# Design review: a minibinder for an HTH hxlR-type protein

The target is a bacterial HTH hxlR-type domain-containing protein.

Target sequence: MTKKRQAQYSCAMEASISVIGGKWKLPILVRLATGPKRYGELHRSVVGITEKMLTQQLRELEEDQIIQRKIYPVVPPKVEYSFTETGEKLTEVFKALELWGNEIFKPVEA

Starting binder sequence: PFDQLKSFNAEEIDDIFADLMEYYDVTNDDNEEEIEASDEALLSENFMESLRAIANHPNASPRIKRLAAVLERRHARALRRQQ

Every structure and change in binding described here is a computed prediction, not a measurement.

## 1. D25Q

The starting design is the first parent, the best design so far. Its loop residue D25, replaced here by glutamine, forms salt bridges with target R59 and R69.

The replacement is predicted to diminish binding. Q25 finds no lasting contact, while binder I16 loses target P76 and binder E22 loses its bridge to target R59. The negative charge probably helps seat this region against the arginines.

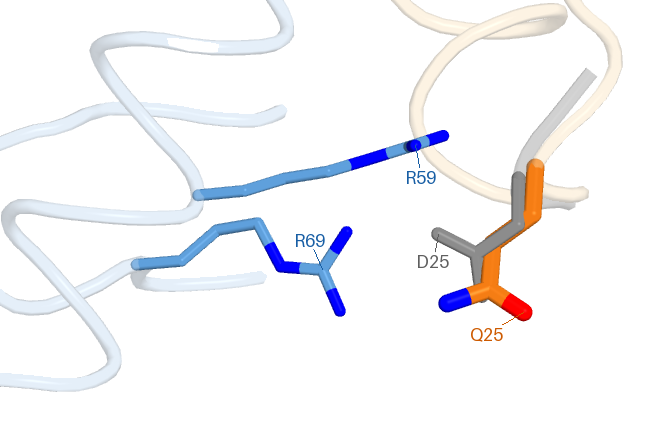
D25Q beside target R59 and R69, with the old side chain gray, the new one orange and target residues blue. In every panel, a dashed line is a polar contact in that particular model; a bond that most other predictions lack is treated as absent in the text.

## 2. F2L, A18M and D19A

Binder F2 rests on target V75 and P76, and binder A18 on target Y39. Binder D19, in helix 1, pairs with target R38, lies against K78 and V79, and hydrogen-bonds to the V79 backbone.

This variant comes out far behind in the prediction. It cannot be placed reliably on the target. Losing D19's polar contacts is a plausible cause, but no single replacement is isolated.

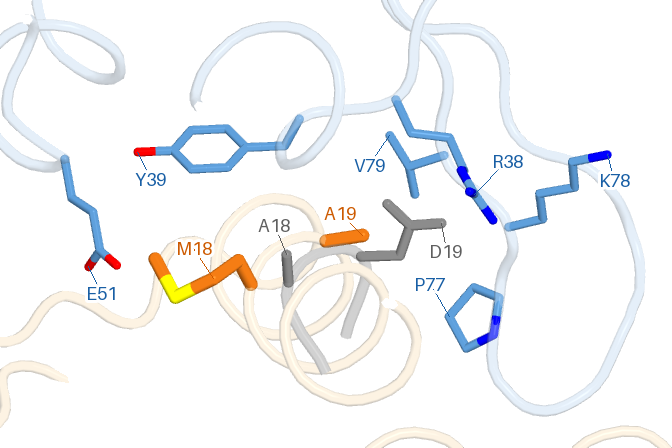
D19A and A18M with target R38, Y39, E51 and P77 to V79.

## 3. D19W

Tryptophan replaces binder D19, the partner of target R38, K78 and V79.

Predicted binding diminishes sharply, and no dependable bound arrangement emerges. A bulky, neutral ring likely cannot stand in for a carboxylate that pairs with arginine and accepts a backbone hydrogen bond.

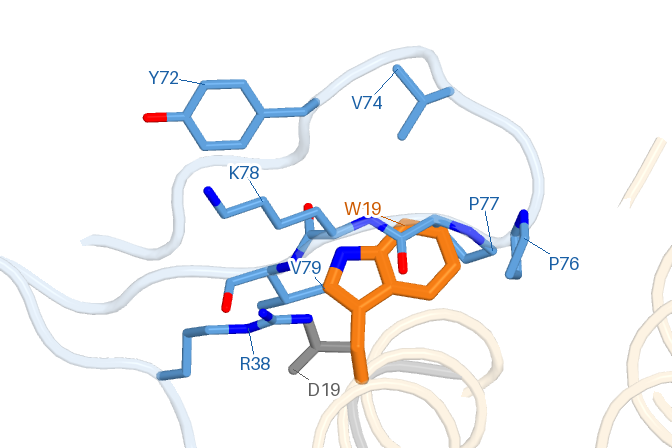
D19W overlaid on the parent's pose, near target R38, K78 and V79.

## 4. F2M

Binder F2, a loop residue lying against target V75 and P76, becomes methionine.

Predicted binding is essentially unchanged, and the parent stays. M2 only grazes the same residues, suggesting that close aromatic packing here is dispensable.

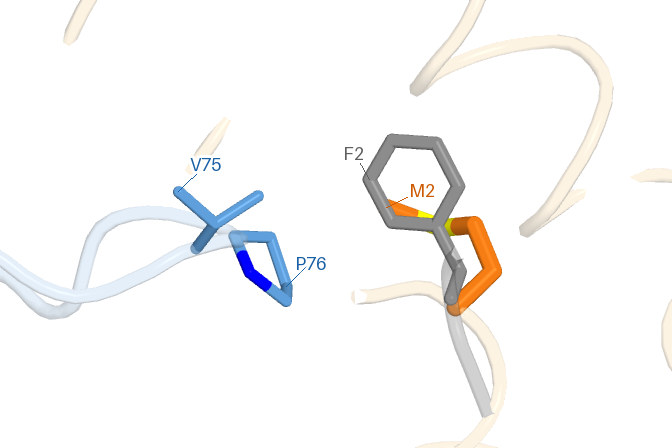
F2M beside target V75 and P76.

## 5. D19W, T27Y and D30H

This step replaces binder D19, at target R38, along with loop residues T27 and D30. Binder T27 brushes target T55, and binder D30 sits near the like charge of target E51.

The combination is predicted to diminish binding greatly, leaving the binder's placement uncertain. D19W does this alone, so the step says little about the loop replacements.

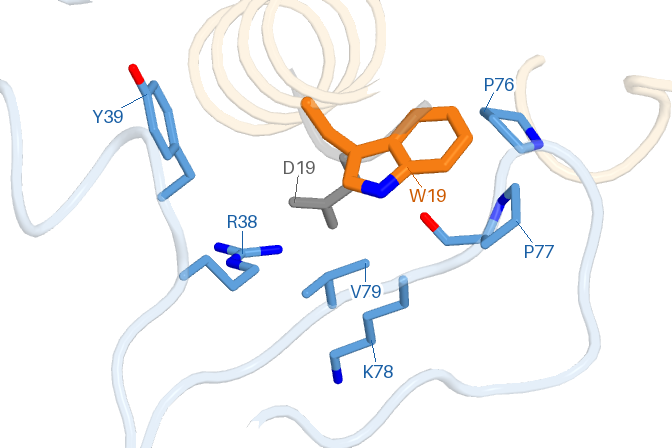
D19W with target R38, Y39 and P76 to V79.

## 6. E22D

Binder E22, in helix 1, is shortened to aspartate. It lies against target Y39 and V79, pairs with R59, and hydrogen-bonds to Y81 and, through its own backbone, R69.

E22D comes out ahead in the prediction and is carried forward. D22 packs against target Y39 and Y81, keeps the hydrogen bonds, and forms salt bridges with both R59 and R69. Binder Y23 gains target V79 and binder S50 gains target P76, although binder E11 stops packing against target R44. The shorter side chain may let the helix settle more snugly.

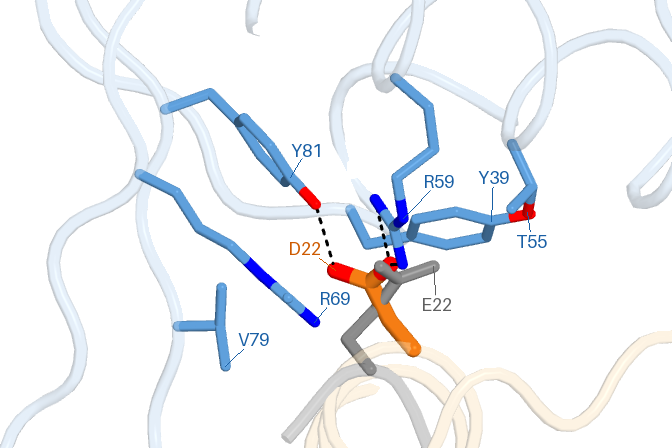
E22D among target Y39, R59, R69, V79 and Y81.

## 7. D25E, T27E and D30Y

In the parent's loop, D25 pairs with target R59, while binder T27 and D30 rest on target T55 and T50, respectively.

Together the replacements are predicted to diminish binding. E25 keeps the salt bridge, but E27 only skims target K52 and Y30 has no stable partner. Binder D22's backbone also loses a hydrogen bond to target R59. The larger side chains may fit this loop less well.

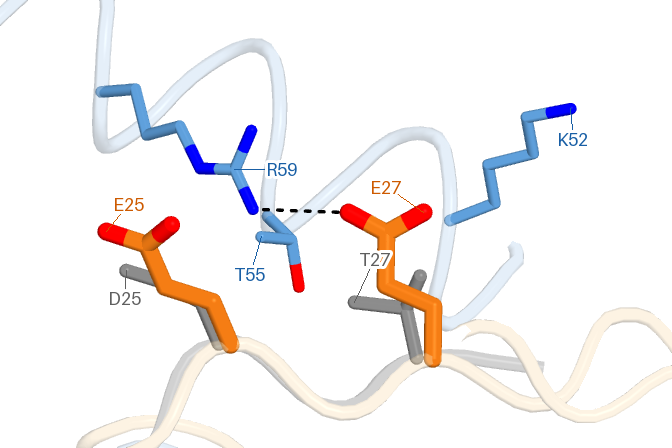
T27E and D25E near target K52, T55 and R59.

## 8. D15W

Binder D15, which forms a salt bridge from helix 1 to target R44, becomes tryptophan.

The prediction puts this variant far behind, with no trustworthy bound structure. Lost charge pairing, added bulk or both could be responsible.

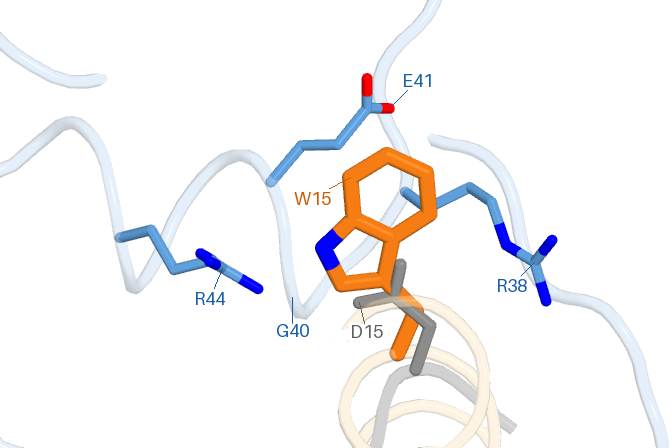
D15W with target R38, G40, E41 and R44.

## 9. D19H

Histidine takes the place of binder D19, beside target R38 and the V79 backbone.

It is predicted to diminish binding severely, and the binder's position is unresolved. Histidine is smaller than tryptophan yet also fares poorly, which points toward a need for the carboxylate.

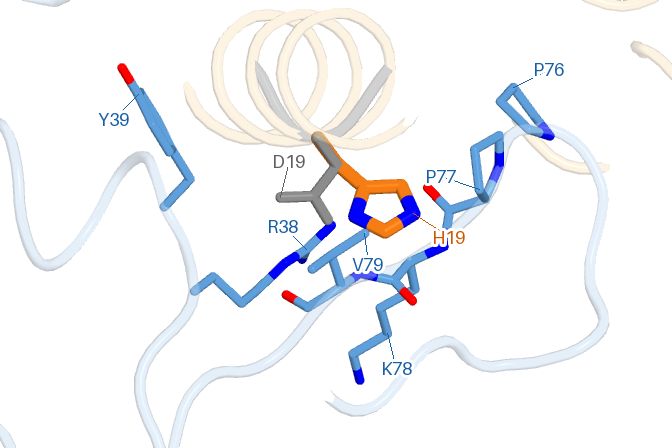
D19H overlaid on the parent's pose, near target R38, K78 and V79.

## 10. I54M

Binder I54, in helix 3, lightly touches target P76 and is replaced by methionine.

The variant falls far behind in the prediction and has no reliable placement. So faint a contact does not explain the drop; I54 may instead support the binder's own fold.

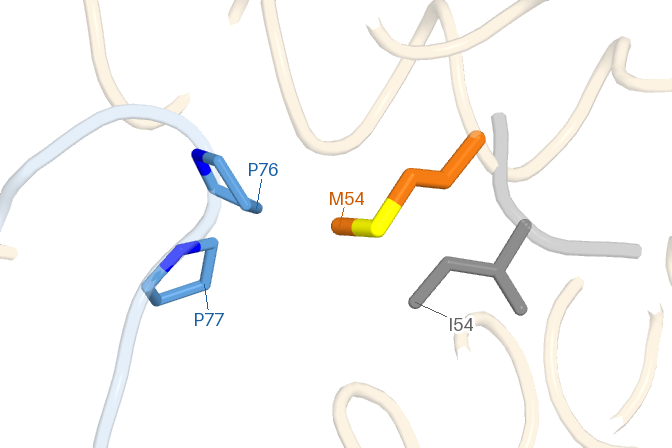
I54M beside target P76 and P77.

## 11. D22W, Y23D and R63H

Binder D22 engages target Y39, R59, R69 and Y81. Binder Y23 covers target I71, P77 and V79, and binder R63, in helix 4, pairs with target E51.

A large loss of binding is predicted, with no settled complex. Crowding at position 22 or a charge against a nonpolar patch could contribute, but their effects cannot be separated.

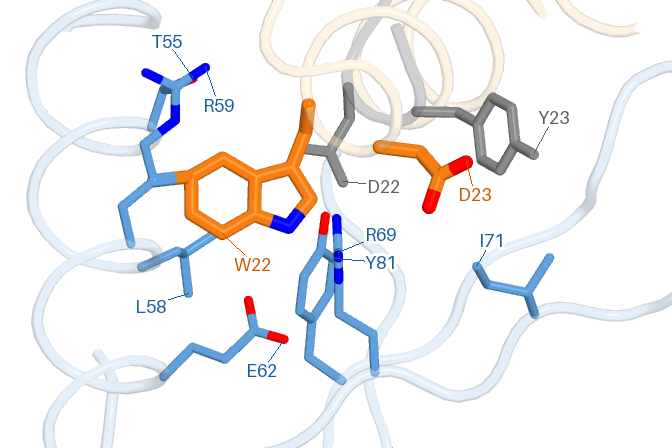
D22W and Y23D with target R59, R69, I71 and Y81.

## 12. D15Q, D19F and D22W

These binder aspartates pair with target arginines: D15 with R44, D19 with R38, and D22 with R59 and R69.

The variant comes out far behind in the prediction, and its binding mode is unclear. Removing these charges probably spoils helix 1's match to the basic surface, and the rings may add crowding.

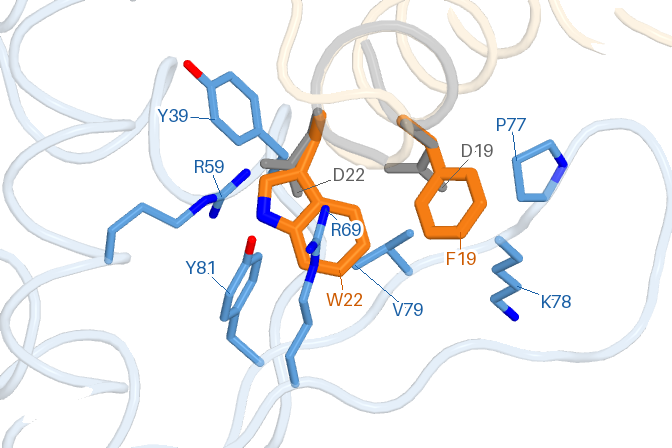
D22W and D19F overlaid on the parent's pose, near target Y39, R59, R69 and V79.

## 13. I16V, L20M and D22S

Binder I16 and L20 rest on target P76 and P77, respectively, while binder D22 sits among target Y39, R59, R69 and Y81.

The set is predicted to diminish binding markedly. V16 and M20 keep their proline contacts. S22 retains the hydrogen bonds and touches target Y39, but loses the salt bridges and Y81 packing. That makes D22S the likeliest cause, though it is not tested alone.

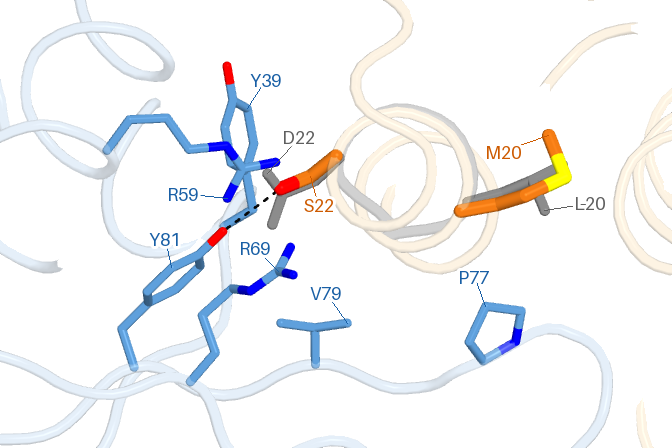
D22S and L20M with target Y39, R59, R69, P77 and Y81.

## 14. Q4M, N28E and D30L

Binder Q4 hydrogen-bonds to the backbone of target V75. Binder N28 grazes target E51 and K52, and binder D30 lies against target T50.

This variant comes out behind in the prediction. M4 and L30 hold no steady contact, and E28 approaches target E51. Lost contacts and charge repulsion may both play a part.

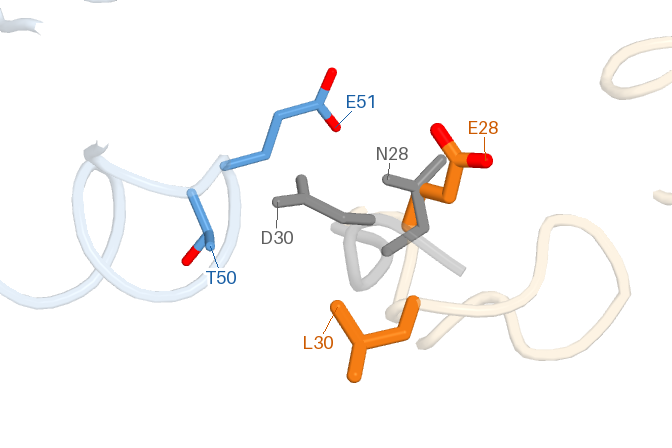
N28E and D30L beside target T50 and E51.

## 15. I54Y

Tyrosine replaces binder I54, at the fringe of target P76.

Predicted binding drops steeply, and the complex is poorly defined. As with methionine, the contacts offer no explanation, and disturbed packing within the binder is a possibility.

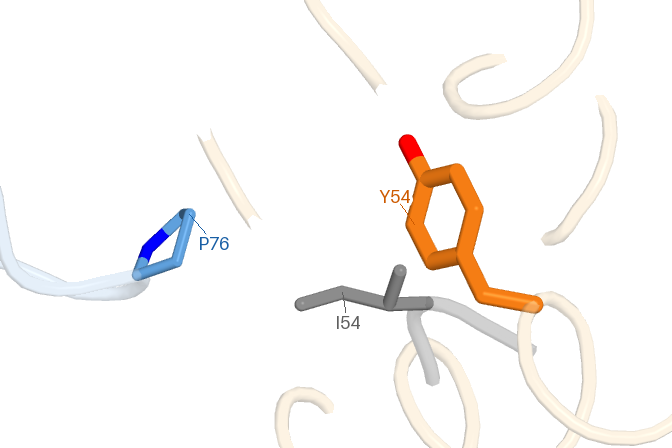
I54Y beside target P76.

## 16. D22V

Valine replaces binder D22, which pairs with target R59 and R69 and packs against Y39 and Y81.

The replacement is predicted to boost binding, and this variant becomes the parent. V22 gives up the salt bridges but nestles against target Y39, V79 and Y81, keeping its backbone hydrogen bond to R69. Binder E11 and A18 regain packing against target R44 and Y39, respectively, while binder S50 leaves target P76. Compact nonpolar packing apparently makes up for the charge.

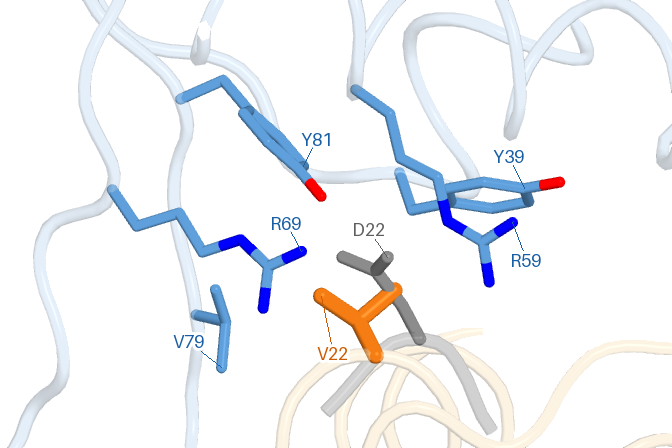
D22V among target Y39, R59, R69, V79 and Y81.

## 17. V22A

Binder V22, in contact with target Y39, V79 and Y81, becomes alanine.

The prediction places it far behind the parent. A22 keeps only its backbone hydrogen bond to target R69, although binder I54 now packs against target P76. A methyl group seems too small to fill the site.

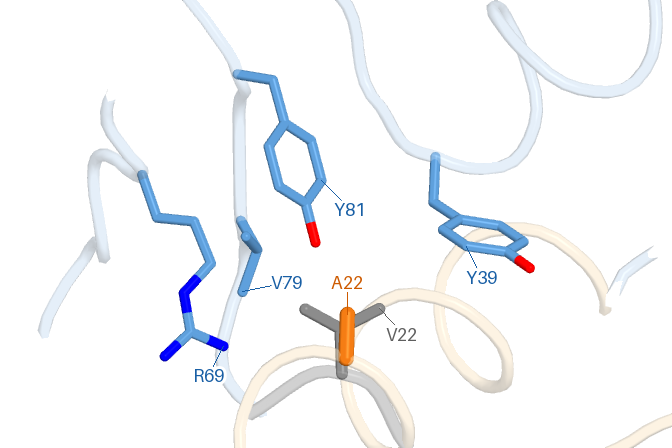
V22A with target Y39, R69, V79 and Y81.

## 18. V22D, Y23A and D29L

Binder V22 lies against target Y39, V79 and Y81, and binder Y23 against target I71, P77 and V79. Binder D29 just reaches target K52.

Together the replacements are predicted to boost binding, and all are carried forward. D22 restores its salt bridges, A23 still contacts target I71 and P77, and L29 skims target E51. Binder D25 gains a bridge to target R69, and binder N46 and S50 meet target V75 and P76, while binder Q4, A18 and T27 lose contacts.

Since aspartate trails valine in step 16, the gain presumably depends on Y23A, D29L or both. A smaller residue 23 may let helix 3 approach the target.

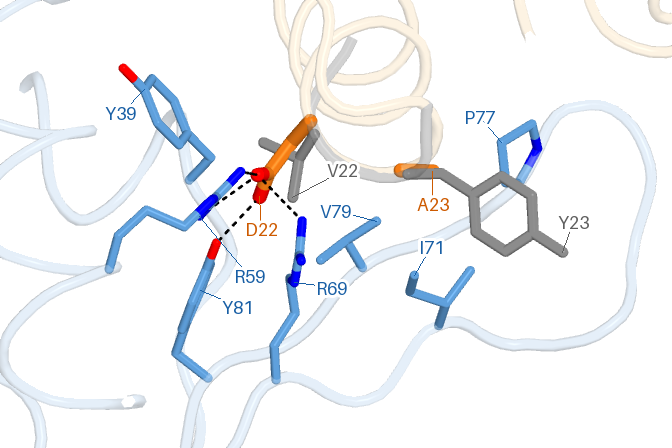
V22D and Y23A with target Y39, R59, R69, I71, P77 and Y81.

## 19. S50W

Binder S50, in helix 3, rests on target P76 and becomes tryptophan.

This is predicted to diminish binding substantially. W50 spreads across target V75, P76 and P77, but binder F2 loses target V75 and P76, and binder A23 loses target P77. The ring likely wedges its neighbors away from the target loop.

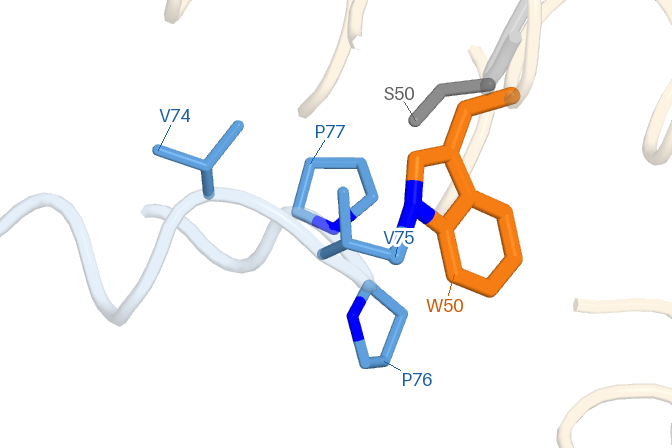
S50W beside target V74 to P77.

## The final design

The best design comes from step 18. It differs from the start by E22D, Y23A and D29L, and comes out far ahead of it in the prediction, with a confidently modelled interface.

Final binder sequence: PFDQLKSFNAEEIDDIFADLMDAYDVTNLDNEEEIEASDEALLSENFMESLRAIANHPNASPRIKRLAAVLERRHARALRRQQ

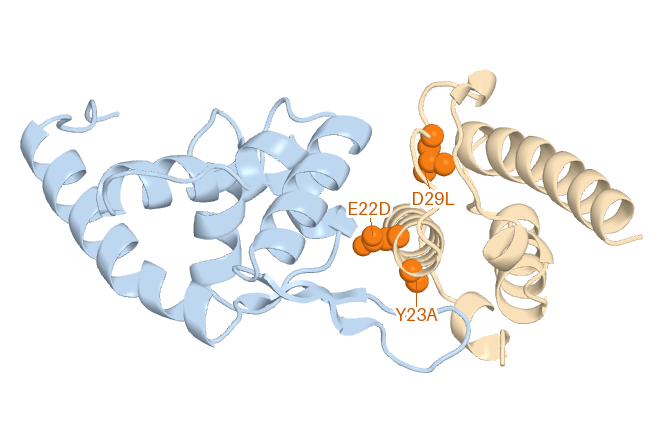
The final complex, with the target pale blue, the binder pale orange and side chains that differ from the start as orange spheres.

## What this target wants

The predictions favor an acidic helix 1 and adjoining loop facing the target's arginines. Binder E11 and D15 meet target R44, binder D19 meets target R38 and the V79 backbone, and binder D22 and D25 meet target R59 and R69. Every variant lacking D19 falls far behind.

Binder position 22 is best served by a compact side chain that packs against both target Y39 and Y81, as aspartate and valine do. Alanine suits position 23 alongside D22 and L29. The target's V75 to P77 loop is covered by nonpolar binder residues F2, L5, I16 and L20, together with N46 and a small S50, and methionine is tolerated at position 2.

The predictions argue against tryptophan at binder positions 15, 19 and 50, alanine at 22, neutralizing D25, and exchanging I54 for methionine or tyrosine, however slight its contact with the target.